Biochemist: The target is ferrous iron transport protein A from Bacillota: MPLTMVNVGEVNKIRKIGGNEETRRFLENLGFVAGSEVTVLSTIGGNVIVNIKDSRIAINQDMARHIMV

The starting antibody Fv, numbered sequentially along each chain, is: VH: QVQLVQSGAEVKKPGASVKVSCRASGYTFNNHALSWVRQAPGQGLEWMGWIIPAFGLTDYSQKLQGRVTMTTDTSTNTVYMELRTLQSDDTAVYYCAREYSKRRPNGEWTIMHVWGQGTTVTVSS VL: DVVMTQSPLSLPVTLGQPASISCRSSQSLLYKDGYTYLNWFQQGPGQSPRRLIYKVSNRLSGVPDRFSGSGSGTDFTLKISRVEAEDVGVYYCMQSIGLTETFGGGTKVEIK

Predicted structure:
Amino acid sequence: MPLTMVNVGEVNKIRKIGGNEETRRFLENLGFVAGSEVTVLSTIGGNVIVNIKDSRIAINQDMARHIMV
Amino acid sequence: QVQLVQSGAEVKKPGASVKVSCRASGYTFNNHALSWVRQAPGQGLEWMGWIIPAFGLTDYSQKLQGRVTMTTDTSTNTVYMELRTLQSDDTAVYYCAREYSKRRPNGEWTIMHVWGQGTTVTVSS
Amino acid sequence: DVVMTQSPLSLPVTLGQPASISCRSSQSLLYKDGYTYLNWFQQGPGQSPRRLIYKVSNRLSGVPDRFSGSGSGTDFTLKISRVEAEDVGVYYCMQSIGLTETFGGGTKVEIK
Repeated sequence: MPLTMVNVGEVNKIRKIGGNEETRRFLENLGFVAGSEVTVLSTIGGNVIVNIKDSRIAINQDMARHIMV
Repeated sequence: QVQLVQSGAEVKKPGASVKVSCRASGYTFNNHALSWVRQAPGQGLEWMGWIIPAFGLTDYSQKLQGRVTMTTDTSTNTVYMELRTLQSDDTAVYYCAREYSKRRPNGEWTIMHVWGQGTTVTVSS
Repeated sequence: DVVMTQSPLSLPVTLGQPASISCRSSQSLLYKDGYTYLNWFQQGPGQSPRRLIYKVSNRLSGVPDRFSGSGSGTDFTLKISRVEAEDVGVYYCMQSIGLTETFGGGTKVEIK
């Protein structure tokens, strides 16, 4: 399921990253790669705040929809 | 390498405001949180809050809520921290700090940490 | 709010000897994702702080292996197996559960 549908605080493992090559490269550079753990910390104002690769980052919902867990 | 360069020292009177800048140089992703931490003379570290520059998302410590505002200018890769209604116990060194993960050539991820040089703010009557 | 308490406040050590610093949190630092968010920072004289350890025991890149972290729940320890002159400074524990951060009061390590 897309990352936008998971519960806050729930740890998930990334299965794949969708979208075009530009989107995949952008998300991969932030640490979103298959097999990585991701935890949603908060959702606010059309943005998702996560812990990924031990970093606190935010992405918008359009990008978060491409992260399949 | 990412570097954080802060604005210079400031002397303020009680009741005034201060706005400290923190400019990132080198390649950075604005999607990572940037924290502000202060240290009063002879005291420990106090977290003030963070900002995620790409979206202007903030979270402030409960102690400073209502007095602190963090903003960004993405065209200059600069984050600002404004502290209002200054009192003498706001005298401190103010640091900006960023942590981000970098993928090494061997495929492992490493946390990188970058701290600014600090900005001394003195509040005296 | 999570309160972080360190001991001792001052730790004079002999060069080459071990040092041990304790940190206690007012609540468990175990987050619902199954990880414990306890960090250690070092601040040398006149320097900006730097993170040494995250998630209890993981050293950041460039941190010597003489530094080790341990603990669980609410009780944590930073150990320096053999103190070197460059290790002088103040050490802080910090919790980073969720979106907040709270530092301990610090432990000053000095060579005697």

Structural biologist: All structures and binding effects here are model predictions, so experiments might show something different.

Biochemist: The first round changes VL Glu101 to Asp. What happens?

Structural biologist: Predicted binding is essentially unchanged. The shorter acid in CDR-L3 keeps the salt bridge to target Arg56, so either length seems to serve. The starting design stays.

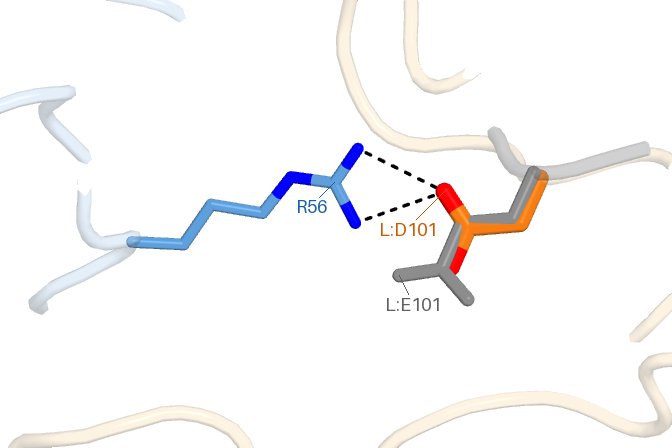
VL Glu101 to Asp beside target Arg56, with the old side chain gray, the new one orange and target residues blue. Here and below, any dashes link polar atoms that lie close in one sampled model; some don't hold up in repeat predictions, and the text doesn't count them.

Biochemist: What about VH Phe29 to Ser?

Structural biologist: The calculation favors it. The CDR-H1 phenylalanine has no lasting target contact, and serine only grazes target Leu30. Elsewhere, VL Tyr54 gains a hydrogen bond to target Asp54 while other contacts drop away. The benefit may be indirect, since the local contacts don't explain it. This becomes the best design so far.

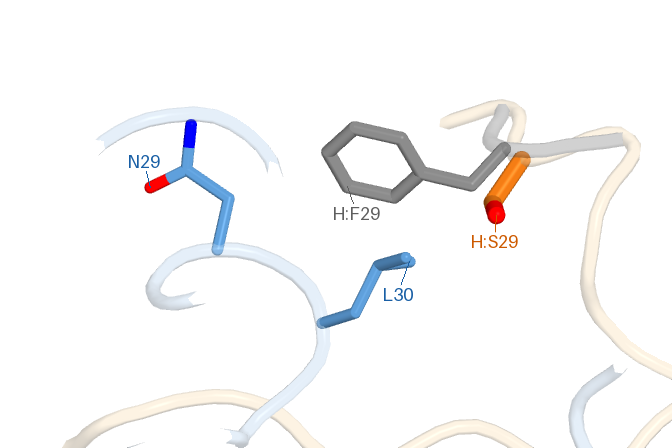
VH Phe29 to Ser near target Asn29 and Leu30.

Biochemist: Next come VH Arg103 to Phe and VL Tyr54 to Glu.

Structural biologist: That pair is predicted to bind far more weakly, and is dropped. The framework tyrosine rests against target Asp54 and hydrogen bonds to it; glutamate puts a negative charge there instead. Repulsion is a plausible cause, though the CDR-H3 substitution, which loses a faint contact with target Val33, could contribute.

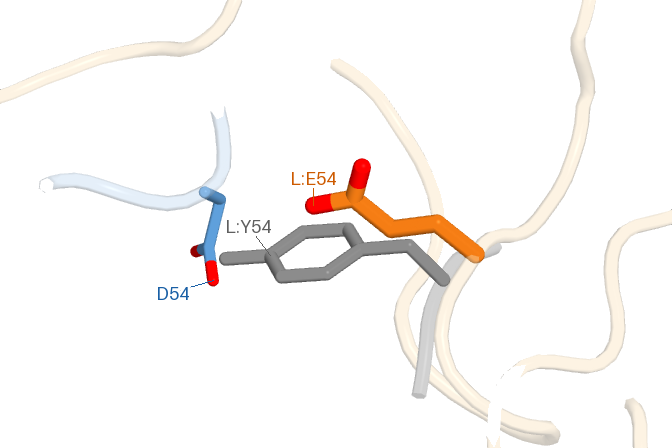
VL Tyr54 to Glu beside target Asp54.

Biochemist: And VL Asp33 to Asn with VL Leu99 to Val?

Structural biologist: The calculation shows no real preference, so neither is kept. In CDR-L1, asparagine preserves the backbone hydrogen bond to target Gly9, adds a hydrogen bond to Thr39 and reaches Val11. In CDR-L3, the shorter valine loosens the packing on target Leu41 and Ile49, and VL Tyr37 also loses its hydrogen bond to target Asn51. Gains and losses may cancel.

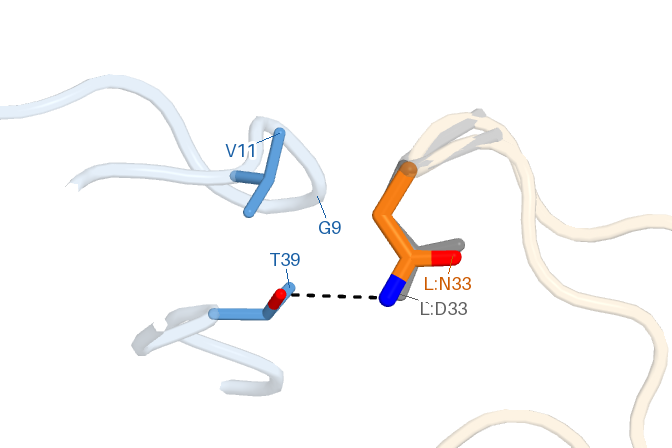
VL Asp33 to Asn with target Gly9, Val11 and Thr39.

Biochemist: How does VH Phe55 to Thr fare?

Structural biologist: It is predicted to bind more weakly. The CDR-H2 ring lies across target Asn47, Ala58, Ile59 and Asn60, whereas threonine reaches only Asn47. Losing that broad coverage probably costs more than a new contact between VH Leu57 and target Ile44 returns. Phenylalanine stays.

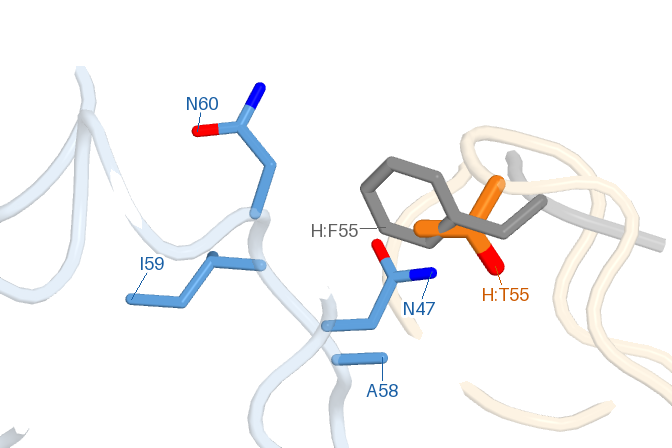
VH Phe55 to Thr against target Asn47, Ala58, Ile59 and Asn60.

Biochemist: Now take VH Ser101 to Gln and VH Trp109 to Asp, both in CDR-H3.

Structural biologist: These are strongly disfavored by the calculation and set aside. Serine's hydrogen bond to the backbone of target Lys53 gives way to glutamine's bonds with the Leu30 backbone and Ser55. Aspartate forms a salt bridge with target Lys53, but tryptophan's packing on Gly31 and Lys53 is gone. An exposed ion pair may be a poor trade for a large ring, although either substitution could be responsible.

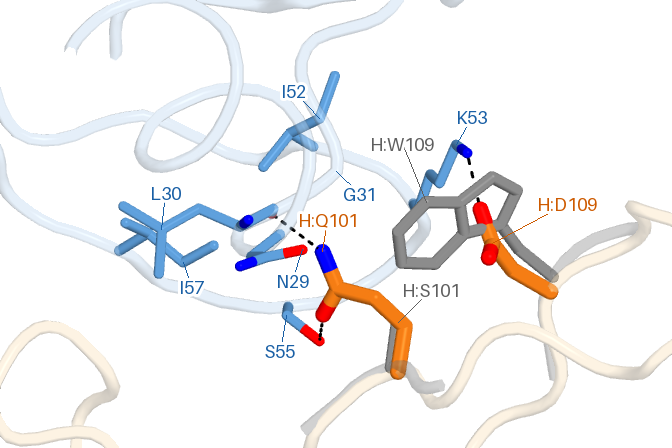
VH Ser101 to Gln and VH Trp109 to Asp among target residues including Leu30, Gly31, Lys53 and Ser55.

Biochemist: What do VH Leu57 to Phe and VL Tyr31 to Lys do?

Structural biologist: Predicted binding weakens, so we keep neither. Phenylalanine extends leucine's CDR-H2 packing from target Asn47 and Ile49 to Ile44 and Ala58. But the CDR-L1 tyrosine covers target Gly9 and Leu41, and lysine only brushes Leu41. Neighboring VL Lys32 also lets go of target Val8 and Gly9. The CDR-L1 losses may outweigh the added packing.

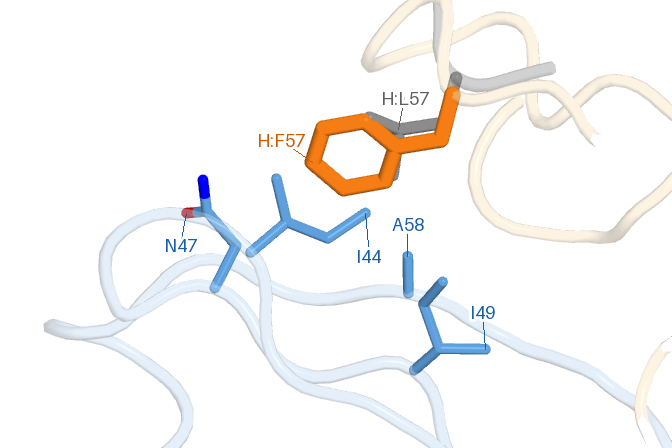
VH Leu57 to Phe with target Ile44, Asn47, Ile49 and Ala58.

Biochemist: Suppose VH Asn31 goes to Lys and VL Tyr31 to Glu.

Structural biologist: The calculation disfavors that heavily, and both are discarded. In CDR-H1, lysine keeps the backbone pairing with target Ala58 but lacks asparagine's side-chain hydrogen bond to it, and leans on target Phe26 instead of Leu30. Glutamate holds none of the tyrosine's contacts. With losses on both chains, I can't apportion the cost.

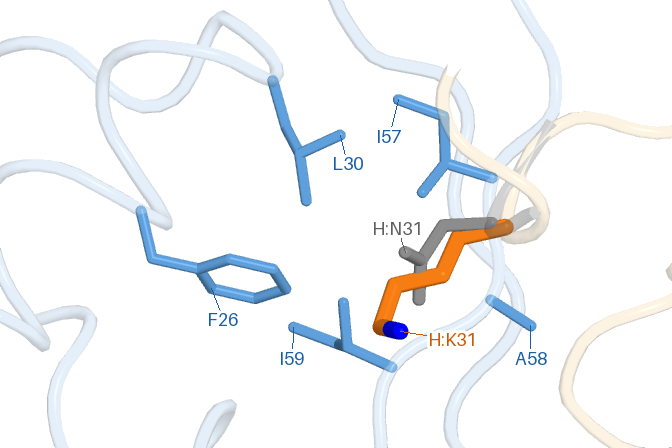
VH Asn31 to Lys near target Phe26, Leu30 and Ala58.

Biochemist: And VL Lys55 to His?

Structural biologist: That design is predicted to bind much more weakly. The CDR-L2 lysine makes a salt bridge with target Asp54, which the shorter, mostly neutral histidine hardly reaches. VL Tyr54 loses its hydrogen bond to that aspartate too. As a lone substitution, this argues well for a long, positive side chain here, so lysine remains.

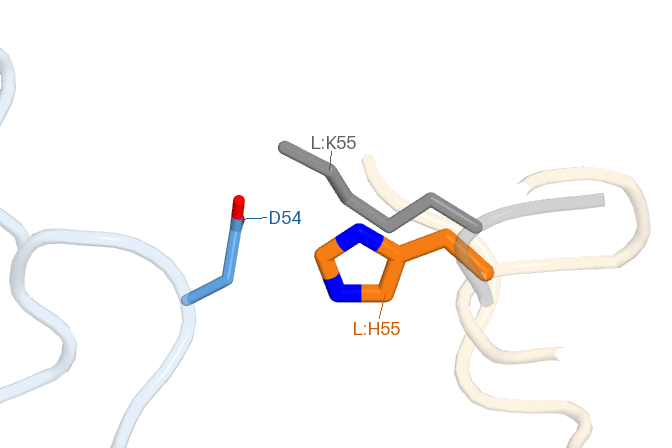
VL Lys55 to His beside target Asp54.

Biochemist: The next round has VL Tyr37 to Trp and VL Leu99 to Gly.

Structural biologist: The pair is disfavored by the calculation and isn't carried forward. In CDR-L1, tryptophan packs against target Asn51 where tyrosine offers a hydrogen bond. Glycine abandons target Leu41 and Ile49 altogether. The earlier design with VL Val99 loses the same hydrogen bond without a net penalty, so I suspect the uncovered hydrophobic patch, though tryptophan's bulk could matter.

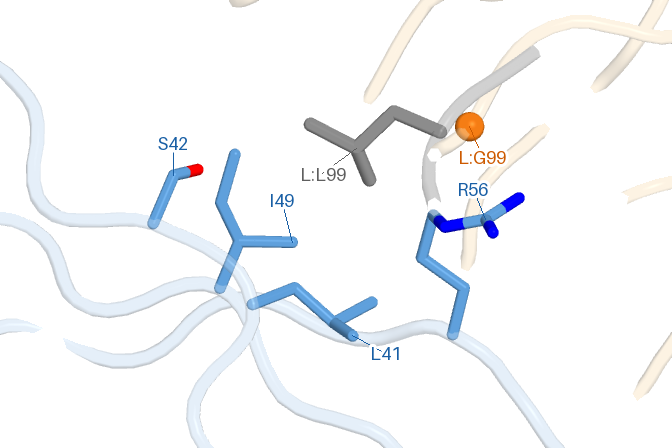
VL Leu99 to Gly with target Leu41, Ser42, Ile49 and Arg56.

Biochemist: What about VH Ile111 to Leu together with VL Glu101 to Asp?

Structural biologist: This combination is predicted to bind more tightly, and both enter the best design so far. Leucine in CDR-H3 packs on target Asp54 as isoleucine does, and aspartate retains the Arg56 salt bridge. Nearby, VH Glu99 gains a hydrogen bond to the backbone of target Arg56. The aspartate alone makes no difference in the starting design, hinting that leucine's shape helps, but leucine is never tried alone.

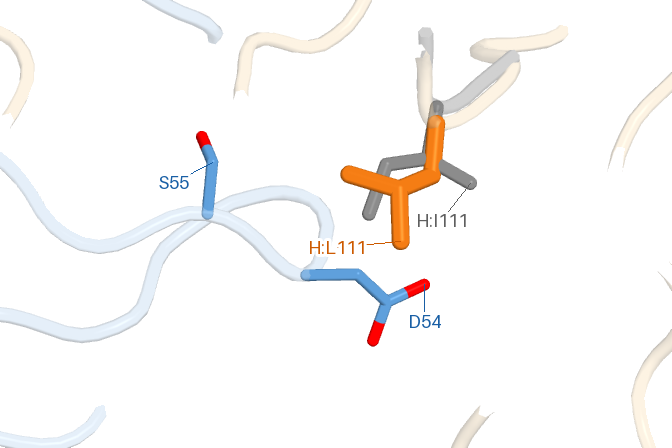
VH Ile111 to Leu near target Asp54 and Ser55.

Biochemist: Then VH His32 to Val with VL Tyr31 to Leu?

Structural biologist: Much weaker binding is predicted, so both are left behind. Valine in CDR-H1 still packs on target Ile57, but leucine loses the tyrosine's hold on Gly9 and Leu41. VH Ile52 and VH Glu99 shed contacts as well. Every design replacing VL Tyr31 loses ground, suggesting its ring matters, though each carries a second substitution.

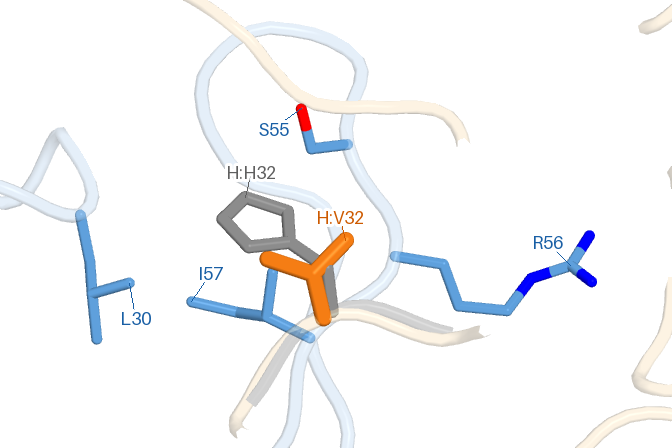
VH His32 to Val with target Leu30, Ser55, Arg56 and Ile57.

Biochemist: How about VH Ile52 to Glu and VH Phe55 to Trp?

Structural biologist: The calculation comes down strongly against this CDR-H2 pair, and it is rejected. Glutamate keeps isoleucine's contact with target Ala58 but loses Ile49, bringing charge into a hydrophobic spot. Tryptophan, despite its size, retains target Ala58 and Asn60 while missing Asn47 and Ile59. Misplaced charge and poorer fit could both contribute.

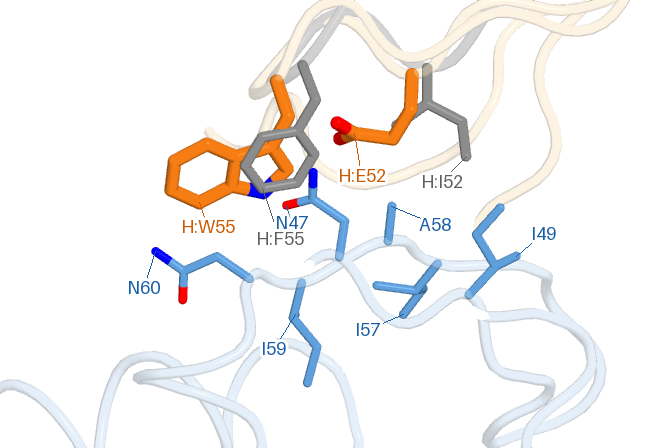
VH Ile52 to Glu and VH Phe55 to Trp near target Asn47, Ile49, Ala58, Ile59 and Asn60.

Biochemist: And VH Arg104 to Gly?

Structural biologist: Predicted binding stays about level. Neither residue makes a persistent target contact from this CDR-H3 position, which probably explains the indifference. Arginine is retained.

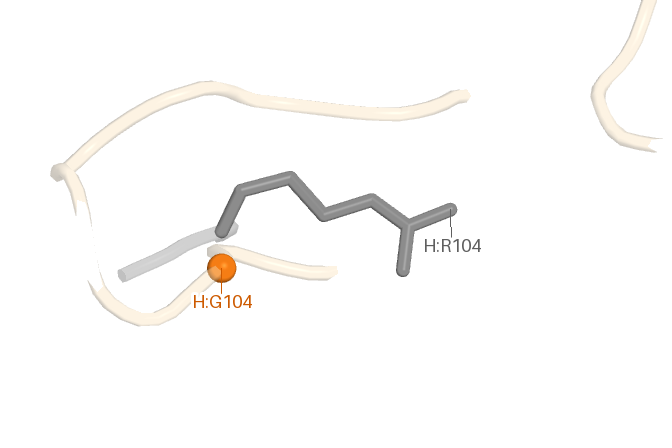
VH Arg104 to Gly, with no target residue close enough to be drawn.

Biochemist: What happens with VH Ala33 to Leu and VH Glu99 to Ala?

Structural biologist: They are favored by the calculation, and both are kept. Leucine in CDR-H1 preserves the backbone pairing with target Arg56 and adds packing against it. Alanine in CDR-H3 gives up glutamate's salt bridge and hydrogen bond to that arginine, and only skims target Ser55. VH Ser101 regains a backbone hydrogen bond to Ser55, while VL Tyr54 loses its hydrogen bond to target Asp54. With VL Asp101 already pairing with the arginine, packing may be worth more than another acid, though the substitutions aren't separated.

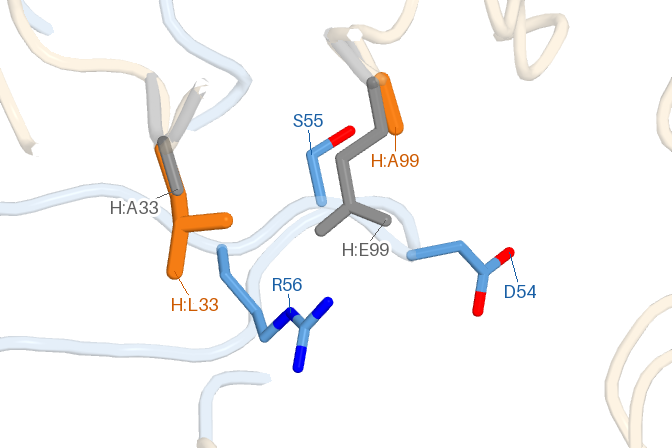
VH Ala33 to Leu and VH Glu99 to Ala around target Asp54, Ser55 and Arg56.

Biochemist: Which design is best overall?

Structural biologist: That one, with VH Ser29, Leu33, Ala99 and Leu111 plus VL Asp101. It is predicted to bind far more tightly than the start, with a confidently modelled interface.

Its sequence is: VH: QVQLVQSGAEVKKPGASVKVSCRASGYTSNNHLLSWVRQAPGQGLEWMGWIIPAFGLTDYSQKLQGRVTMTTDTSTNTVYMELRTLQSDDTAVYYCARAYSKRRPNGEWTLMHVWGQGTTVTVSS VL: DVVMTQSPLSLPVTLGQPASISCRSSQSLLYKDGYTYLNWFQQGPGQSPRRLIYKVSNRLSGVPDRFSGSGSGTDFTLKISRVEAEDVGVYYCMQSIGLTDTFGGGTKVEIK

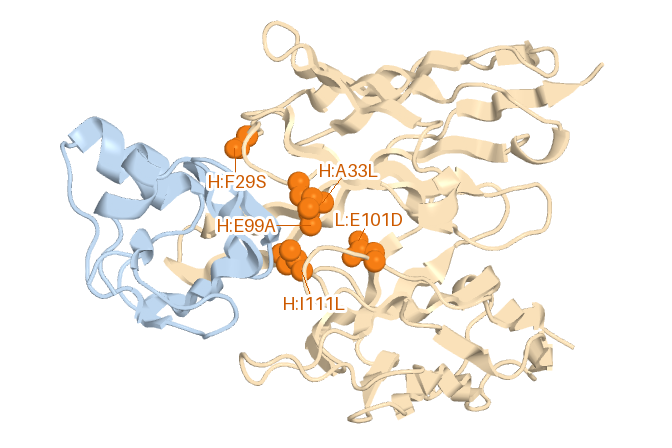
The final complex, with the target pale blue, the binder pale orange and side chains that differ from the start as orange spheres.

Biochemist: So what does this target want from a binder?

Structural biologist: The predictions favor a close fit along the target stretch from Lys53 to Asn60. The clearest evidence supports lysine at VL 55, pairing with target Asp54, and phenylalanine at VH 55, spanning target Asn47 and Ala58 to Asn60. Target Arg56 suits an acid at VL 101, with leucine at VH 33 alongside a small residue at VH 99. Serine is preferred over phenylalanine at VH 29.

Paired substitutions suggest, less firmly, keeping VL Tyr31 over target Gly9 and Leu41, hydrophobic VH Ile52 and VL Leu99 against target Ile49, VH Ser101 and VH Trp109 around target Lys53, VH Leu111 against target Asp54, and VH Asn31 bonding to the target Ala58 backbone. The predictions discourage putting an acid beside target Asp54, bringing charge onto the hydrophobic patches, or trading well-seated rings for small or charged side chains.